The target was the tRNA threonylcarbamoyladenosine biosynthesis protein TsaE from Gammaproteobacteria.

Target sequence: MTGPAVQLIDEAATVAHGRAFAKRLTAGQIVYLEGALGAGKTTWVKGLLSGLGYAGVVTSPTFTLVECYTLPQLTLCHFDLYRLQDPQELEMIGFRDYLSPTALCCIEWPQRGVGALPRADWVLEFRHHEQGGRTLCCSRQKV

Starting binder sequence: SNKTLEELTGAERRFHARKRARIRRFLKMLYKVANEENRKEIERLLEILKNPDIQPQELKGVLHQYLQIFRRIKKQ

A model of the two together, with the target as the first chain:
Amino acid sequence: MTGPAVQLIDEAATVAHGRAFAKRLTAGQIVYLEGALGAGKTTWVKGLLSGLGYAGVVTSPTFTLVECYTLPQLTLCHFDLYRLQDPQELEMIGFRDYLSPTALCCIEWPQRGVGALPRADWVLEFRHHEQGGRTLCCSRQKV
Amino acid sequence: SNKTLEELTGAERRFHARKRARIRRFLKMLYKVANEENRKEIERLLEILKNPDIQPQELKGVLHQYLQIFRRIKKQ
């Protein structure tokens, strides 16, 4: 089910949306974050982590492929596949080991991993807005 | 992400051990098709991975080097 597009006028709005969205996610889910470079995907994950109660440093996984955050109720695993050169690299880093009933996986640039990723429970599409800011569409995927 | 091994929960330690074992297994597979220069690098990484108490940050560094070796072998 695709919700209406939401306008995110600035970085703070993107953070606030991610923070509020935490209530809609549960452990075991896969979230695809789609959109161009600079469209707010990582900023949104920072907001999400804040909404889940994480107070530490948030590090972008662009160069490390994955960064995980342990919280009382789940582990959030944040992937960025932008620099992935071959989907087989996901198997080599043990991607399937990050998939568990207690993990919430947020995956930036999921198209780089086609053929090696599970189906998403959520697809979030981030787009630049022609008048500035960003537009976000959230789609719940169903089996 | 900056946790030491002592800061990991039991579940996190088991996950850490599985990651170490997986990287060791894949490095042994890559060794069979690697050229001499890459084999020397693989041997160094395998030596580091003999320590089951490898720190998470150090394992992360090994993971990066392992991916670079794979990329080089793909281009051979």

The effects of each edit were inferred computationally, so all structures and outcomes below are predictions rather than measurements.

## Candidate 1: K19N

Variant K19N was predicted to bind about as well as the starting design. Binder K19, in helix 1, only grazed target Y98, and the shorter, neutral asparagine did the same. Binder R22 gained contact with target I93, including a backbone hydrogen bond, without evident benefit. The lysine's charge therefore seemed to matter little at this peripheral site. The starting design remained the incumbent.

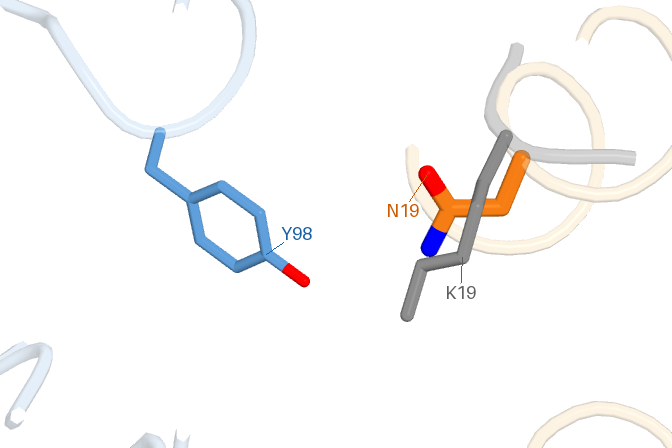
K19N beside target Y98, with the old side chain in gray, the new one in orange and the target in blue. Each close-up shows one of several predicted models, with close polar atoms joined by dashes; the text follows the consensus of the predictions, so the two can differ.

## Candidate 2: L30F

With L30F applied, predicted binding was greatly enhanced. Leucine at this helix 1 position had scarcely reached target M92, whereas phenylalanine packed against it. Binder F70 also gained contact with target D86. The flexible, sulfur-containing side chain of methionine pairs well with aromatic rings, and the larger residue probably completed a hydrophobic enclosure around M92 alongside binder F26, Y66 and F70. L30F was carried forward in the new incumbent.

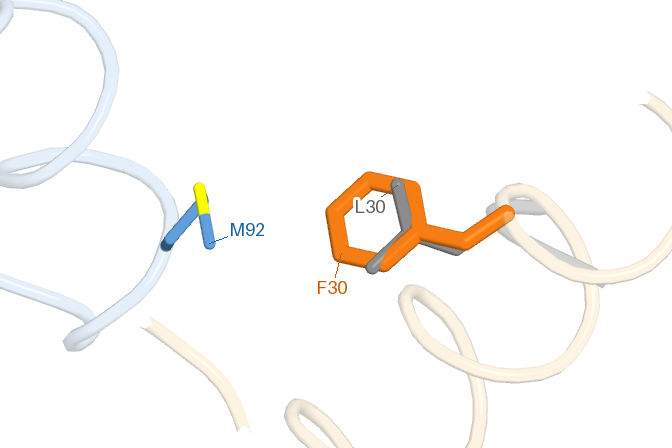
L30F shown with target M92.

## Candidate 3: F15S

Predicted binding worsened with F15S. The ring of binder F15, in helix 1, had rested against target D97 and Y98, but serine made no persistent contact. The pose shifted, and although binder R22 gained contact with target M92, the binder lost its E12 hydrogen bond to target T70, its K60 salt bridge to target E67 and its L63 contact with target I93. These wider losses suggested that the ring helped to set the binder's position. The edit was discarded.

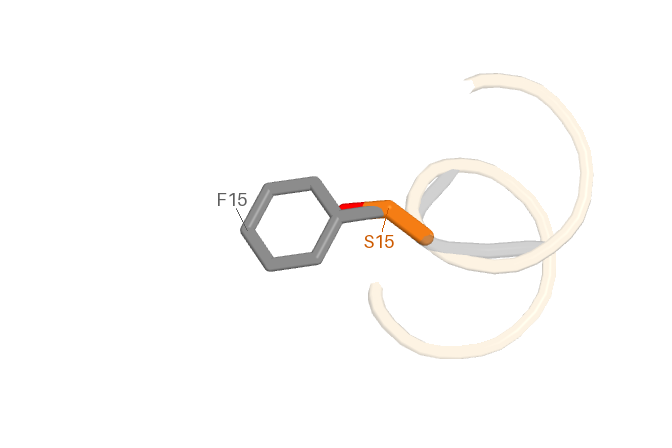
F15S, with the old binder laid onto the new pose and no target residue near enough to be drawn.

## Candidate 4: H64M

Introduced into the incumbent, H64M left predicted binding essentially unchanged. Binder H64, in helix 3, had no stable contact with the target in this background, while methionine lay against T64 in a target loop. A flexible, nonpolar side chain can accommodate threonine's methyl group, but the added contact brought no clear advantage here. The incumbent kept its histidine.

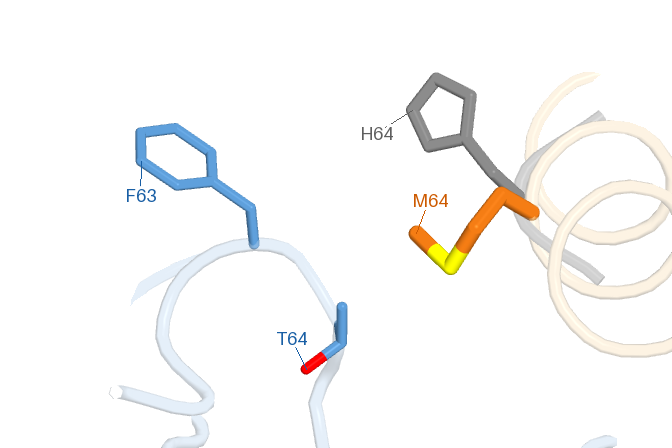
H64M shown with target F63 and T64.

## Candidate 5: K74A

Variant K74A behaved as a weaker binder in the prediction. Binder K74, near the end of helix 3, had formed a salt bridge with D86 in a target loop. Alanine lacked both the charge and the reach to replace it, and binder F70 also lost contact with D86. The decline probably reflected a looser hold on this acidic loop residue, and the edit was not kept.

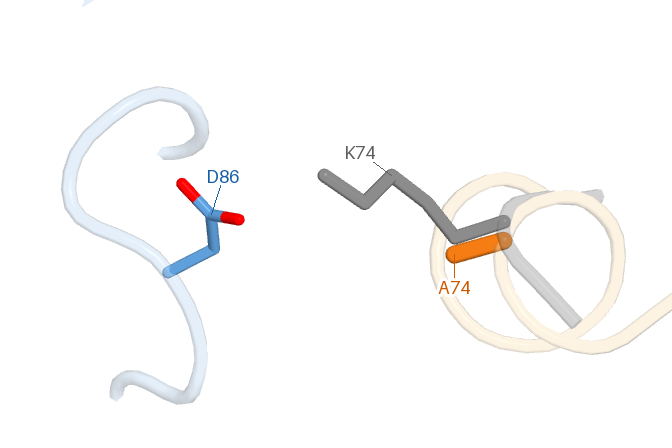
K74A shown with target D86.

## Candidate 6: K74N

With K74N applied, binding was again predicted to be reduced relative to the incumbent. Asparagine can donate hydrogen bonds, but it is short and uncharged, and it formed no lasting target contact in place of the salt bridge to target D86. Together with the alanine result, this suggested that polarity alone was insufficient and that the site favored a long, positively charged side chain. K74 was retained.

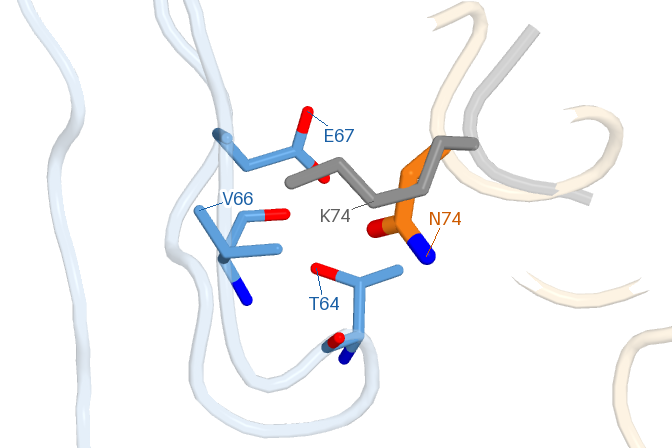
K74N, with the old binder laid onto the new pose and target T64, V66 and E67 drawn.

## Candidate 7: F15V

Modelled binding declined with F15V. Like serine, valine failed to maintain the contacts of binder F15 with target D97 and Y98, and the contact gained between binder R22 and target M92 did not compensate. Hydrophobic character was apparently not enough: a short, branched side chain could not cover the surface that the phenyl ring had reached. The incumbent was unchanged.

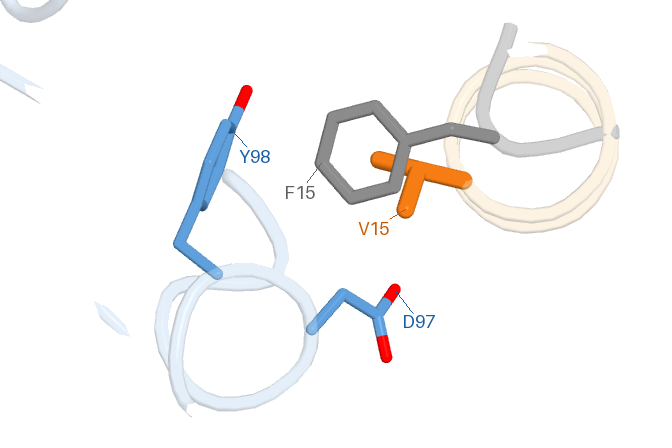
F15V shown with target D97 and Y98.

## Candidate 8: F70I

Placed in the incumbent, F70I severely impaired predicted binding. Binder F70, in helix 3, had lain across target D86, Q88, E89 and M92, where a loop leads into a helix. The isoleucine variant could not be placed reliably on the target, so its contacts could not be interpreted. A broad, flat ring can cover both methionine and the aliphatic parts of polar side chains, which the smaller, branched isoleucine probably could not do. The edit was rejected.

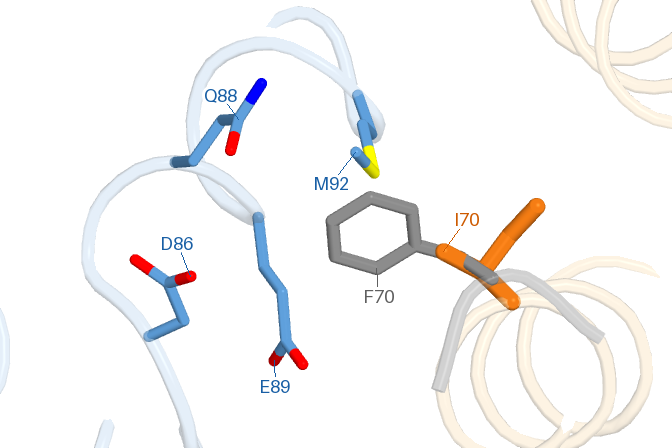
F70I shown with target D86, Q88, E89 and M92.

## Candidate 9: F70W

Variant F70W was predicted to be a poorer binder than the incumbent. Tryptophan preserved the contacts with target Q88, E89 and M92 but not that with D86. Binder F26 also lost contact with target E91, and binder L67 with target M92, while binder E12 gained packing against target T70. The milder decline than with isoleucine was consistent with a preference for an aromatic ring, although the bulkier indole seemed to disturb its neighbors. F70 was retained.

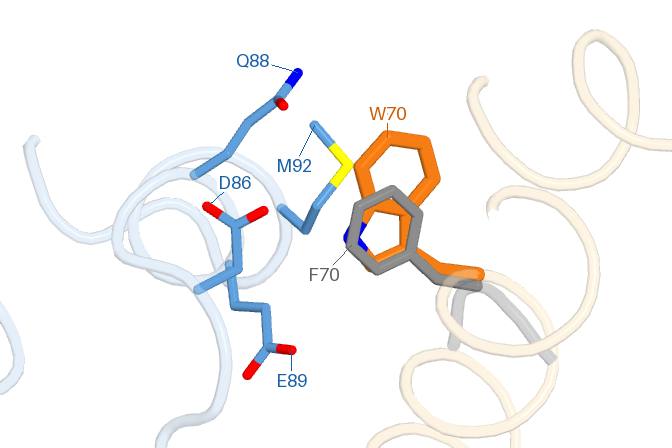
F70W shown with target D86, Q88, E89 and M92.

## Candidate 10: R71E

With R71E applied, binding was expected to be sharply reduced. Binder R71, in helix 3, had donated a hydrogen bond to the backbone of target R83, lain against target Q85 and formed a salt bridge with target E89. No reliable binding arrangement emerged for the variant. Glutamate could supply neither the hydrogen bond donor nor the positive charge, and it would probably be repelled by target E89 and nearby D86. The edit was discarded.

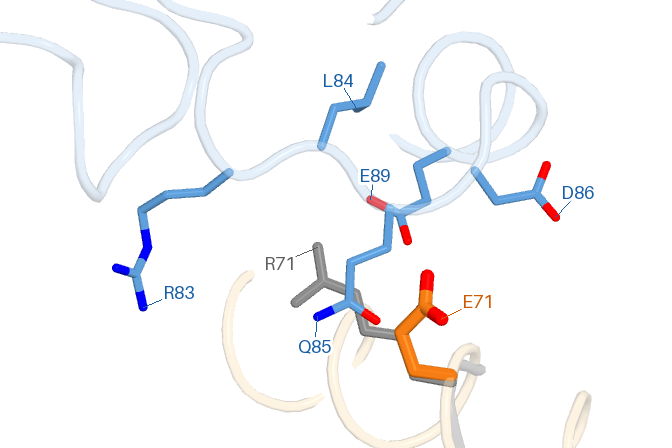
R71E, with the variant laid onto the earlier design's pose and target R83, L84, Q85, D86 and E89 drawn.

## Candidate 11: L63F

Computed binding weakened with L63F. Both leucine and phenylalanine at this helix 3 position contacted target I93, but in the variant, binder L67, one helical turn away, lost its contacts with target M92 and I93. Unlike position 30, this site was already in good contact with the target, so the extra bulk may simply have held the neighboring leucine off the hydrophobic surface. L63 was retained.

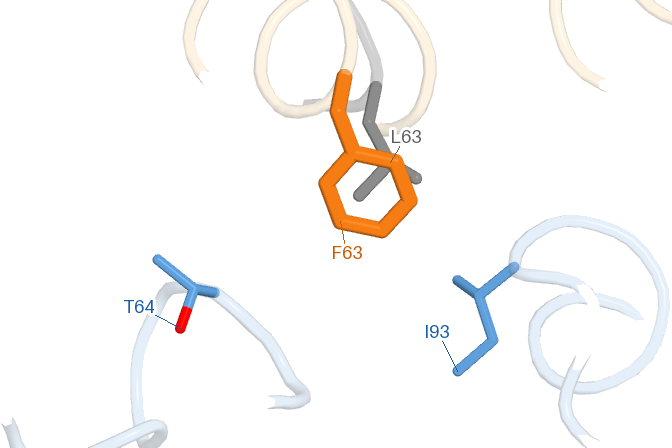
L63F shown with target T64 and I93.

## Candidate 12: F15Y

Substituted into the incumbent, F15Y diminished predicted binding. Tyrosine kept the contacts with target D97 and Y98 and added a hydrogen bond to Y98, so the contacts did not explain the decline. One possibility was that partly burying the hydroxyl group cost more than the new bond returned. Phenylalanine was thus preferred over serine, valine and tyrosine, and it stayed in the incumbent.

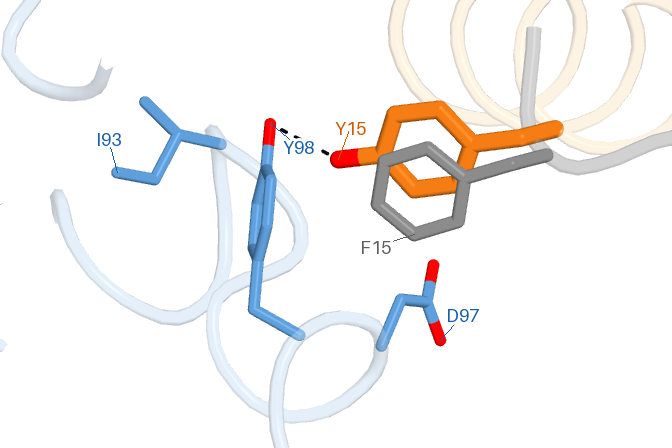
F15Y shown with target I93, D97 and Y98.

## Candidate 13: Y66L

Variant Y66L behaved as an improved binder in the prediction. Binder Y66, in helix 3, had contacted target M92 and hydrogen-bonded to its backbone. Leucine kept the nonpolar contact but gave up the hydrogen bond. Elsewhere, binder R22 gained a hydrogen bond to the backbone of target I93, and binder L67 lost contact with that residue. Leucine may have fitted more comfortably among the aromatic rings around M92, although this mixed exchange of contacts did not establish a cause. The incumbent became L30F/Y66L.

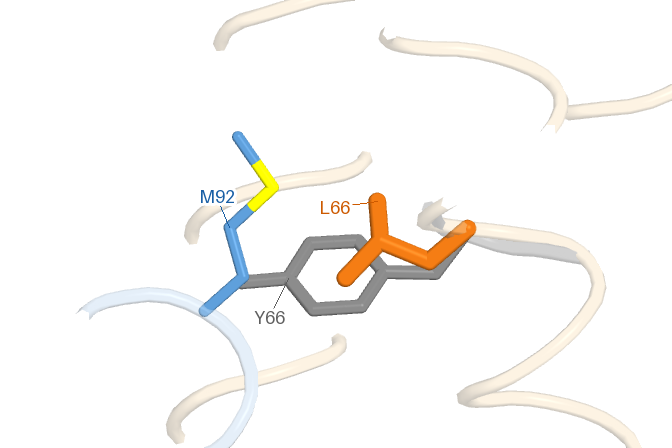
Y66L shown with target M92.

## Candidate 14: H64M

With H64M applied to the L30F/Y66L incumbent, predicted binding was enhanced. Binder H64 had only brushed target F63, whereas methionine settled against target T64. The same contact had given no clear gain in candidate 4, when the binder still carried Y66. Leucine at 66 may have let helix 3 sit so that the methionine became useful, but the contacts alone did not account for the difference. The incumbent became L30F/H64M/Y66L.

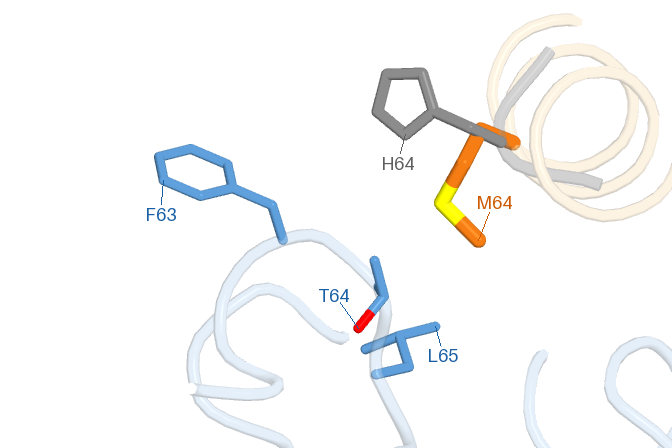
H64M shown with target F63, T64 and L65.

## Candidate 15: L67A

Predicted binding deteriorated markedly with L67A. Binder L67, in helix 3 between L63 and F70, had contacted target E89 and M92. The alanine variant yielded no dependable model of the complex. Because alanine readily forms helices, the more likely cause was a gap left in the hydrophobic center of the interface when leucine was cut back to a methyl group. The edit was rejected.

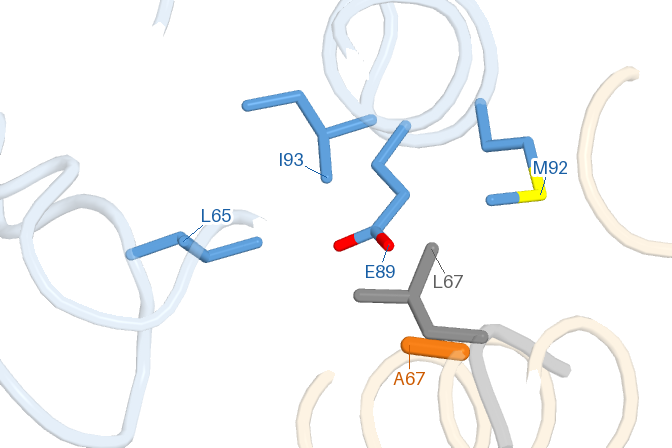
L67A shown with target L65, E89, M92 and I93.

## Candidate 16: L66V

Introduced into the incumbent, L66V impaired predicted binding. Binder L66 had packed against target M92, which the shorter valine only grazed. Valine's branching close to the backbone is also less favorable in a helix. Taken with the tyrosine comparison, this suggested that the site suited a medium-sized aliphatic residue long enough to reach M92. L66 was retained.

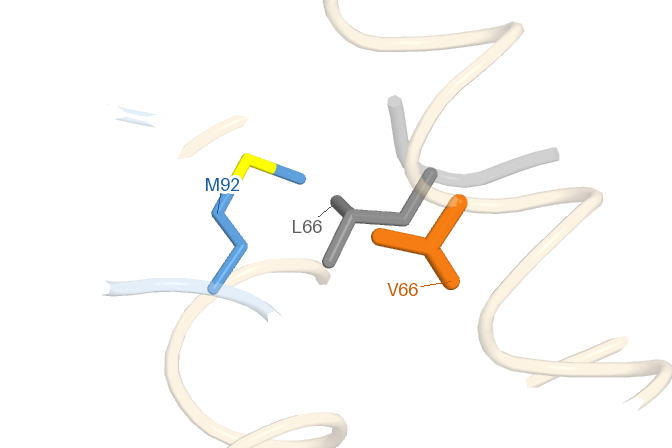
L66V shown with target M92.

## Final design and interface preferences

The best design overall was L30F/H64M/Y66L. It was predicted to bind far better than the starting design, and its interface was modelled with confidence.

Final binder sequence: SNKTLEELTGAERRFHARKRARIRRFLKMFYKVANEENRKEIERLLEILKNPDIQPQELKGVLMQLLQIFRRIKKQ

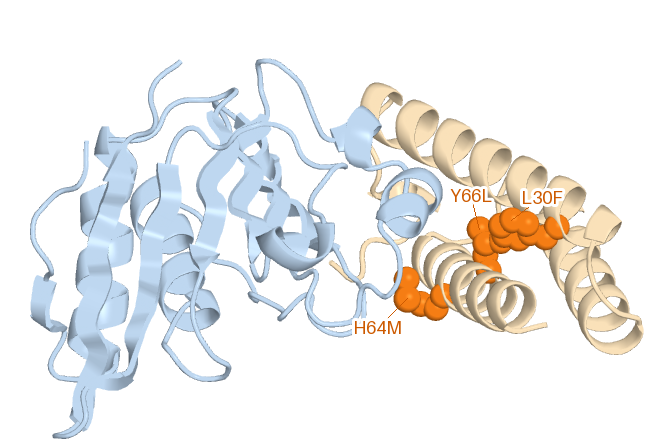
The whole final complex, with the target in pale blue, the binder in pale orange and the side chains that differ from the start as orange spheres.

The predictions favored a closely fitted hydrophobic enclosure of target M92, formed by binder F26, F30, L66, L67 and F70, with binder L63 on the adjacent target I93. Phenylalanine was preferred at binder positions 30 and 70, and leucine at 63, 66 and 67. At the flanks, the predictions favored phenylalanine at 15 against target D97 and Y98, and methionine at 64 against target T64, the latter only once L66 was present.

Around this center, the models paired the target's acidic residues with long, basic binder side chains: R71 with E89, K74 with D86, R18 and R22 with D97, and K60 with E67. Of these, only positions 71 and 74 were edited, and both favored the original residue.

The predictions argued against shortening the side chains at binder positions 15, 66, 67 and 70, enlarging those at 63 and 70, neutralizing K74 and, especially, placing a negative charge at 71. They also favored nonpolar fit over a hydrogen-bonding tyrosine at both 15 and 66.